Target, ferrous iron transport protein A from Planctomycetales: MSDIENPDQYTLDRLPVGATARVRAVQGDDAIAIRLLEMGILEGESIELVGAAPLGDPLEFRVQGYHLSLRKTEARRVVVEPDA

Starting binder, a 126-residue nanobody: QVQLVESGGGLVQPGGSLRLSCAASGSIYSDNIMGWYRQAPGKQRELVAHIDSGGSADYADSVKGRFTISRDNAKNTVYLQMNSLKPEDTAVYYCNEYADPFPDDPDGFSILLVSWGQGTQVTVSS

This is the structural model for those sequences.
Amino acid sequence: MSDIENPDQYTLDRLPVGATARVRAVQGDDAIAIRLLEMGILEGESIELVGAAPLGDPLEFRVQGYHLSLRKTEARRVVVEPDA
Amino acid sequence: QVQLVESGGGLVQPGGSLRLSCAASGSIYSDNIMGWYRQAPGKQRELVAHIDSGGSADYADSVKGRFTISRDNAKNTVYLQMNSLKPEDTAVYYCNEYADPFPDDPDGFSILLVSWGQGTQVTVSS
Repeated sequence: MSDIENPDQYTLDRLPVGATARVRAVQGDDAIAIRLLEMGILEGESIELVGAAPLGDPLEFRVQGYHLSLRKTEARRVVVEPDA
Repeated sequence: QVQLVESGGGLVQPGGSLRLSCAASGSIYSDNIMGWYRQAPGKQRELVAHIDSGGSADYADSVKGRFTISRDNAKNTVYLQMNSLKPEDTAVYYCNEYADPFPDDPDGFSILLVSWGQGTQVTVSS
């Protein structure tokens, strides 16, 4: 990393369809953040963007062997490190 | 986790009819939306019809007037009646469910469990 008190945060909403990433953090301490953690979106977990949900706005992810639908605003809460 | 099993697909002549069924078992949520999607070779999966727990249904324009979605909540089963079938209806048809694991939450529907069946082939051919 460069001299990097300026890290760009890569959030889950930016992941290309079919790509995987590692969860680094869930931002915030509100009810949404707690629910994301309760659904298994935890540091070190692998997560894949499967595609857009059929109802339009939400994105569909695979995590811990199951699928979750998240709106882009919730997906922005999740800091990730893209794989490879 | 809910398990979804589709049945009723097959080969049918143009103008014919089929009825698809999707039985849900396992961890059943009462506040859900169930639906049918289809995917033809080389194309993206597209919505055909969906129905909420109260029985409110919505359809893709391409099937409106020909297909009817219904559900039997006592049997945890959703149906798709397909009439006046056309060759362009040929696809694998998938059942799905969106379930809200946080039903009394004012932020409801922001985080949904998503389940898909394995699909059933519908082929409309002379």

The site spans the target's helical residues Ala31, Ile32, Arg35, Leu36, Glu38, Met39 and Glu74, strand residues Glu60 and Tyr66 to Leu70, and loop residues Gly65 and Arg71. The binder engages it mainly through CDR3, whose Leu112 and Val114 form backbone hydrogen bonds with target Ser69 and His67. Numbering is sequential along each chain, not by an antibody scheme.

All structures and binding effects here are model predictions, and experiments might show otherwise. Each design is compared with the parent sequence, the best design up to that point.

## Design 1: positions 50 and 111

Bearing His50Ser and Ile111Val, the binder is predicted to bind much less strongly. CDR2 residue His50 has no lasting target contact, whereas Ile111 in CDR3 rests against target Arg35, Leu36 and Leu70. Valine, one carbon shorter, may underfill this largely nonpolar patch, but the variant cannot be placed reliably and either mutation could be responsible.

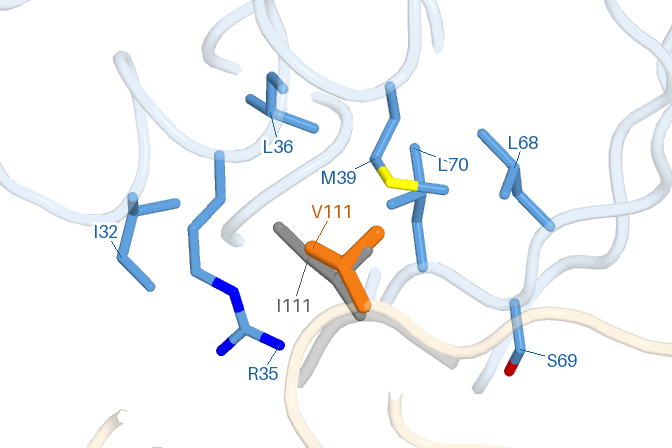
Ile111Val near target Arg35, Leu36 and Leu70, with the old side chain gray, the new one orange and target residues blue. In every panel, a dashed line is a polar contact in that particular model; the text goes by what most predictions agree on, which may be fewer bonds.

## Design 2: positions 50 and 111

With His50Arg and Ile111Asn, the bottom line is far poorer predicted binding. No dependable binding mode emerges. Asparagine would bring a polar amide against the target's leucines, a plausible penalty, though position 50 changes too.

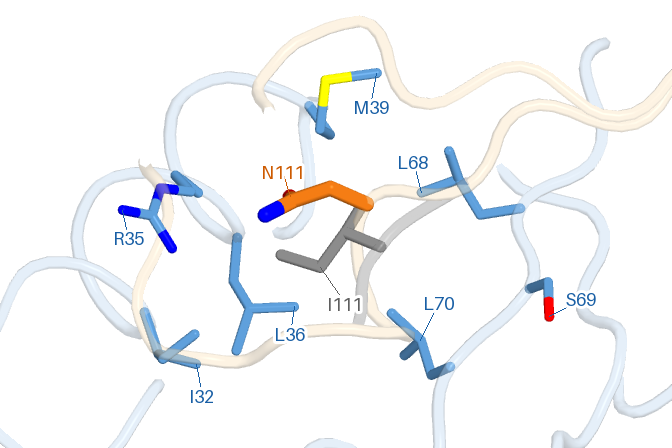
Ile111Asn, overlaid on the parent's pose, near target Leu36 and Leu70.

## Design 3: positions 102 and 110

Phe102Arg and Ser110Pro are expected to lower affinity sharply. In the parent, Phe102 lies against target Arg35 and Met39, and Ser110 against Glu74. Arginine could repel Arg35, while proline restricts the backbone and removes its amide hydrogen. The modelled complex is too uncertain to distinguish these explanations.

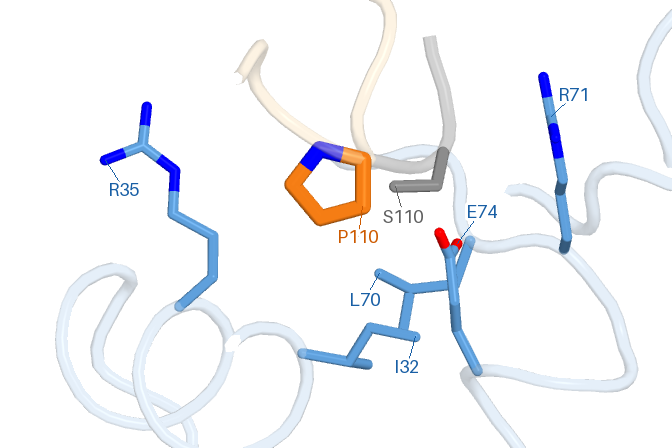
Ser110Pro beside target Arg71 and Glu74.

## Design 4: positions 109 and 110

For Phe109Val with Ser110Asp, predicted binding is higher. Phe109 only grazes target Arg71, but Val109 settles against Ala31 and Arg35. Asp110 forms a salt bridge with Arg71 and a backbone hydrogen bond to Glu74. Binder Pro106 also gains contact with Ala31 and Ile111 with Glu74, while Asp105 loses its packing against Arg35. Charge pairing and a closer fit to the helix may both contribute, and both mutations enter the parent sequence.

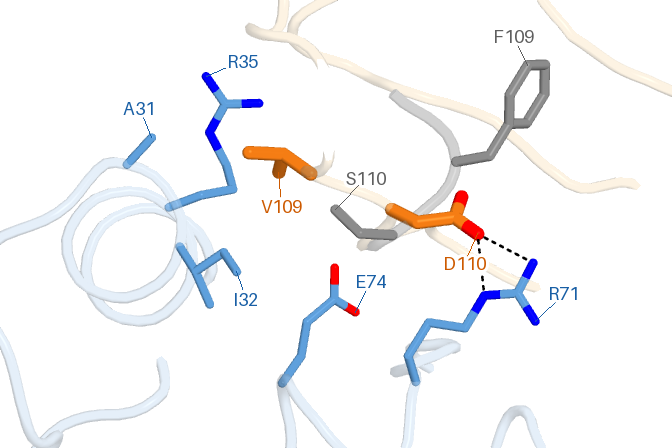
Ser110Asp and Phe109Val among target Ala31, Arg35, Arg71 and Glu74.

## Design 5: positions 109, 110 and 112

Combining Val109Tyr, Asp110Ser and Leu112Gly gives a binder predicted to bind far more weakly than the parent. Tyr109 finds no stable contact, and Ser110 gives up the Arg71 salt bridge. Gly112 keeps the backbone bond to target Ser69, although its flexibility may loosen the strand pairing; nearby, binder Val114 loses contact with Leu68.

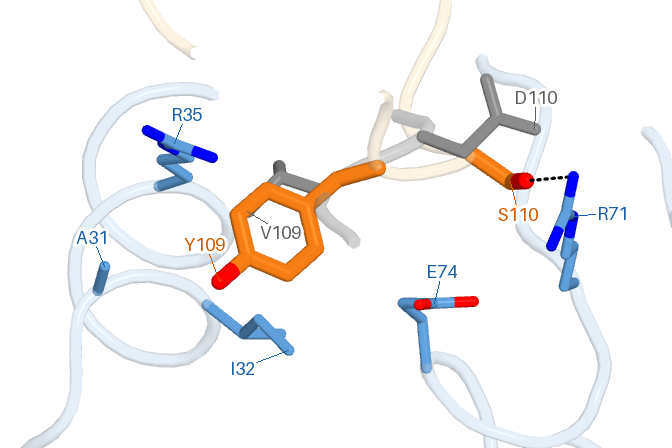
Asp110Ser and Val109Tyr near target Ala31, Arg35 and Arg71.

## Design 6: positions 102 and 111

Carrying Phe102Gln and Ile111Ala, the binder forms a much weaker predicted interaction. Both mutations remove hydrophobic surface, from beside target Met39 and Leu36 respectively. That loss may explain why no convincing arrangement of the complex is found.

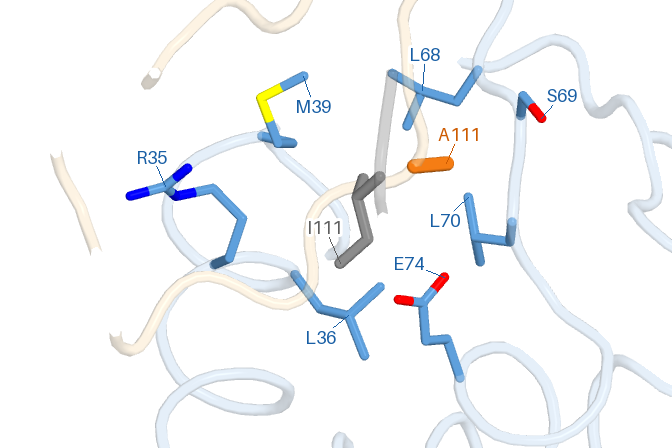
Ile111Ala, overlaid on the parent's pose, near target Arg35, Leu36 and Leu70.

## Design 7: positions 102 and 110

Bearing Phe102Trp and Asp110Gln, the binder is predicted to bind less strongly. Trp102 still covers target Arg35 and Met39, but neighboring Pro101 loses Met39, and Val109 shifts from Ala31 and Arg35 to Ile32. Gln110 replaces the Arg71 salt bridge with a hydrogen bond. The larger ring, the lost charge or both could account for the decline.

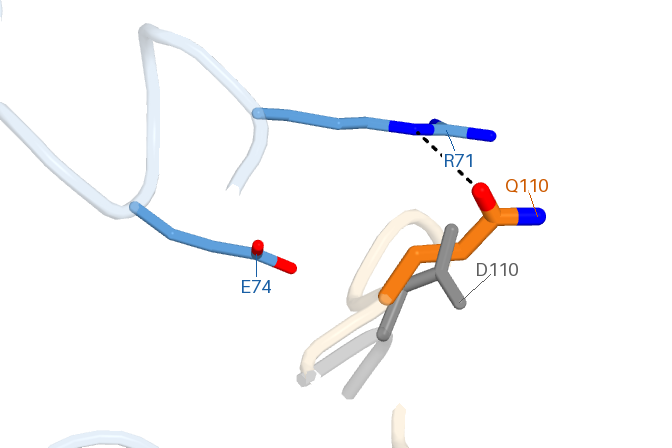
Asp110Gln beside target Arg71 and Glu74.

## Design 8: positions 106 and 111

The bottom line on Pro106Ile with Ile111Leu is much poorer computed binding, with no trustworthy placement on the target. Pro106 contacts target Ala31 and may stiffen the loop. Leucine keeps the size and hydrophobicity of Ile111 but branches differently, so shape may matter against Arg35 and Leu36, unless losing the proline is the cause.

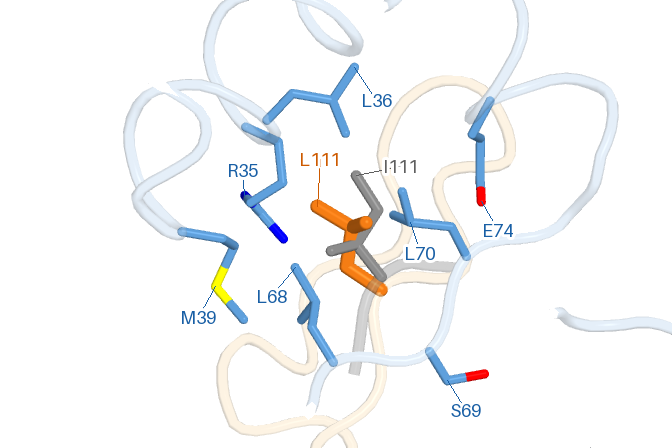
Ile111Leu near target Arg35, Leu36 and Glu74.

## Design 9: positions 100 and 108

Asp100Asn and Gly108Glu in CDR3 are expected to raise affinity substantially. The contacts do not explain this. Asn100 loses the aspartate's salt bridge with target Arg35, and Glu108, like the glycine, merely brushes Ile32 and Glu74. Binder Leu113 gains contact with Leu68, but Pro106 and Val109 lose packing on the helix. Relocating a negative charge or replacing a flexible glycine may favor the bound loop shape. Both mutations are carried forward.

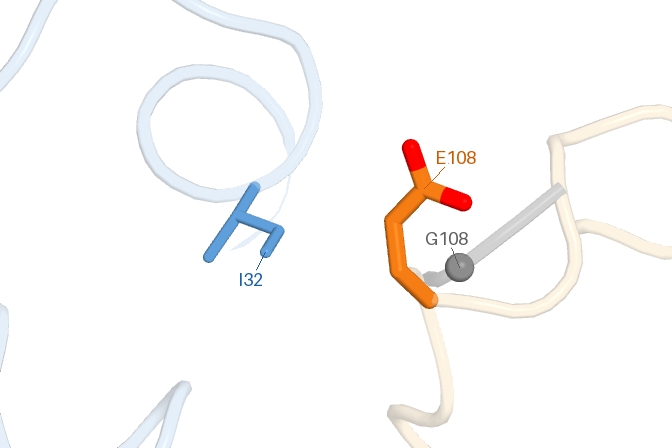
Gly108Glu near target Ile32.

## Design 10: positions 105 and 110

For Asp105Asn with Asp110Glu, predicted binding is far lower. Asn105 reduces a salt bridge with target Arg35 to a hydrogen bond, although binder Asp104 now pairs with that arginine. Glu110 retains the aspartate's contacts with Arg71 and Glu74. So large a drop is not obvious from these contacts, and suggests that the exact placement of charge matters.

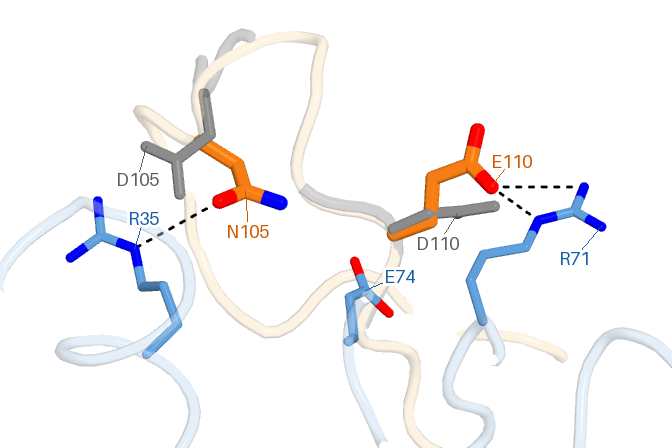
Asp110Glu and Asp105Asn with target Arg35, Arg71 and Glu74.

## Design 11: positions 98, 111 and 114

With Tyr98Arg, Ile111Val and Val114Thr, the binder is modelled as binding far more weakly than the parent, and its position is unresolved. Arginine replaces a ring lying on target Ser69, and valine again shortens residue 111. Threonine adds a hydroxyl where Val114 nestles against Glu60 and His67 to Ser69. Any of these could disturb the fit.

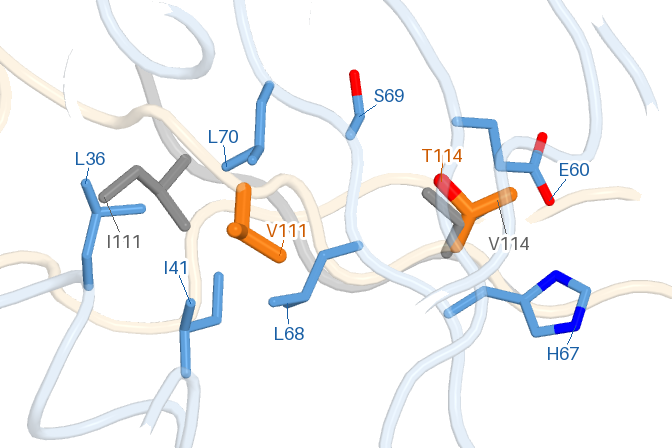
Ile111Val and Val114Thr, overlaid on the parent's pose, near target Leu36, Glu60 and His67 to Leu70.

## Design 12: positions 110 and 111

Carrying Asp110Thr and Ile111Tyr, the binder is expected to interact much more weakly. Threonine cannot form the salt bridge with target Arg71, and tyrosine may be too bulky beside Leu36 and Leu70. The model offers no reliable geometry to confirm either idea.

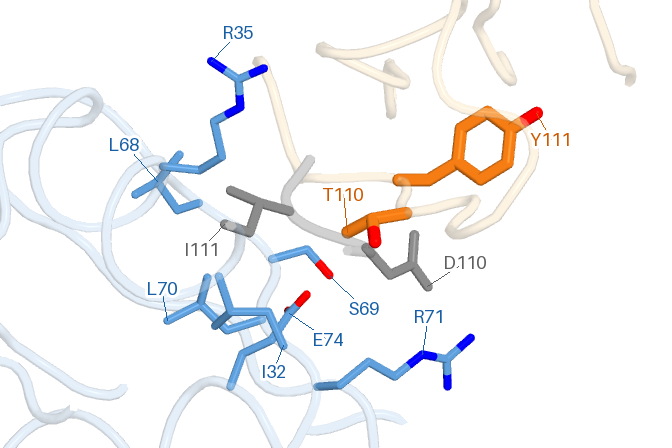
Ile111Tyr and Asp110Thr, overlaid on the parent's pose, near target Arg35, Leu70 and Arg71.

## Design 13: positions 31, 107 and 109

Bearing Asp31Phe, Asp107Gly and Val109Asp, the binder is predicted to bind less strongly. Binder positions 31, in CDR1, and 107 make no persistent contact before or after. Val109 only skims the target, whereas Asp109 forms a salt bridge with Arg71, and Glu108 gains one with Arg35. However, Asp110 trades its backbone bond to Glu74 for one to Arg71, and its charge now lies near that of Glu74. This repulsion may offset the new pairs.

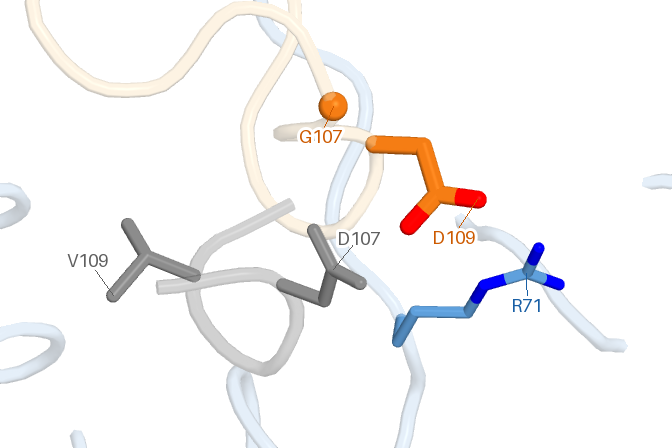
Val109Asp and Asp107Gly with target Arg71, the parent binder overlaid on the new pose.

## Design 14: positions 34, 112 and 113

For Met34Arg, Leu112Lys and Leu113Ile together, the bottom line is improved predicted binding. Position 34 in CDR1 stays out of regular contact. Lys112 preserves the backbone bond to target Ser69, Ile113 keeps Met39 and Tyr66 but loses Leu68, and Val109 regains Ala31. Isoleucine's preference for extended backbones may support the strand pairing, but the contacts single out no cause. All three mutations join the parent sequence.

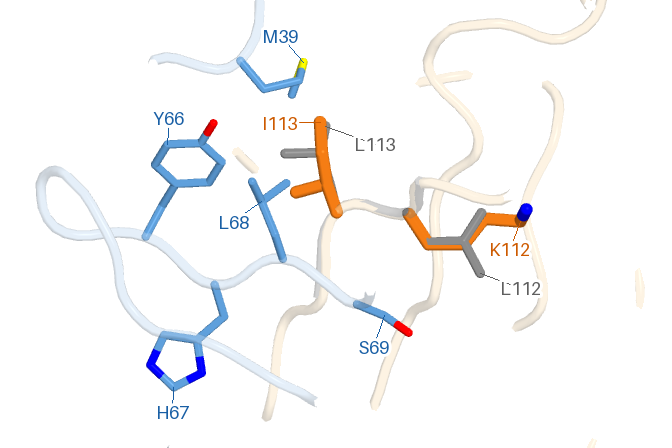
Leu113Ile and Leu112Lys near target Met39, Tyr66 and Ser69.

## Design 15: positions 34 and 109

Arg34Met and Val109Asp are expected to lower affinity greatly. Neither residue at position 34 holds a target contact. Asp109 leaves Ala31 for Ile32, Arg35 and Glu74, forming a salt bridge with Arg35 but approaching the negative charge of Glu74, while binder Val114 loses Leu68. As in design 13, an acid at 109 accompanies charge crowding near Glu74, though losing Arg34 may also count.

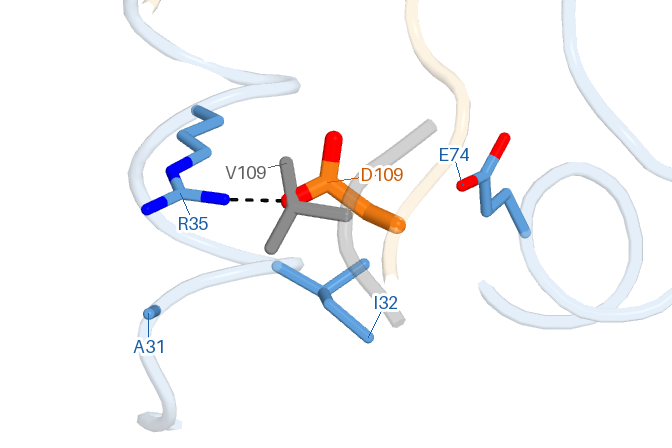
Val109Asp among target Ala31, Ile32, Arg35 and Glu74.

## Design 16: positions 105, 109 and 110

For Asp105Glu, Val109Tyr and Asp110Val, computed binding is much lower. Glu105 maintains the salt bridge with target Arg35, and Tyr109 contacts Ile32 instead of Ala31. Val110 keeps the backbone bond to Glu74 but loses both packing and charge pairing with Arg71, a likely contributor to the decline.

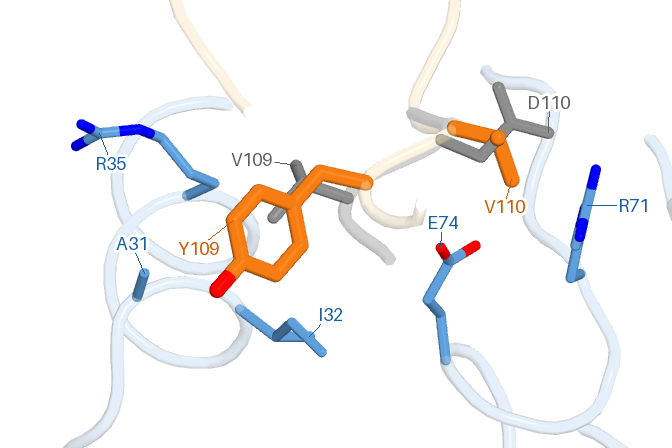
Asp110Val and Val109Tyr near target Ala31, Ile32, Arg71 and Glu74.

## What the target wants

The best design overall is design 14. It carries Met34Arg, Asp100Asn, Gly108Glu, Phe109Val, Ser110Asp, Leu112Lys and Leu113Ile, has a confidently modelled interface, and is predicted to bind far better than the starting nanobody.

Final sequence: QVQLVESGGGLVQPGGSLRLSCAASGSIYSDNIRGWYRQAPGKQRELVAHIDSGGSADYADSVKGRFTISRDNAKNTVYLQMNSLKPEDTAVYYCNEYANPFPDDPDEVDIKIVSWGQGTQVTVSS

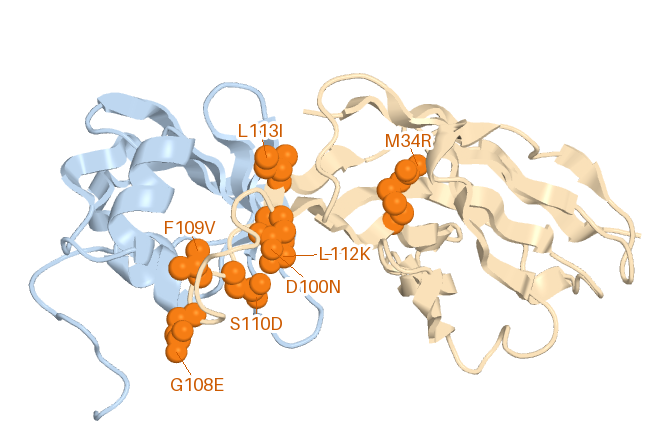
The final complex, with the target pale blue, the binder pale orange and side chains that differ from the start as orange spheres.

The predictions favor a CDR3 that pairs its backbone with target Ser69 and His67 through positions 112 and 114, with lysine accepted at 112. Hydrophobic side chains surround this pairing: Ile111 on Arg35, Leu36 and Leu70, Pro101 and Phe102 on Met39, Ile113 on Met39 and Tyr66, and Val114 along the strand. Binder Tyr98 rests on Ser69, and framework Trp116 hydrogen-bonds to Glu60.

They also favor aspartates at 105 and 110, facing target Arg35 and Arg71, and a compact valine at 109 beside Ala31. Asn100 with Glu108, and Arg34, are worth keeping despite their lack of firm contacts.

The predictions argue against replacing Ile111, Phe102 or Asp110, placing tyrosine or aspartate at 109, and crowding negative charge near target Glu74. Extra salt bridges do not by themselves ensure better predicted binding. Because every design changes several residues, these preferences are inferences from combinations.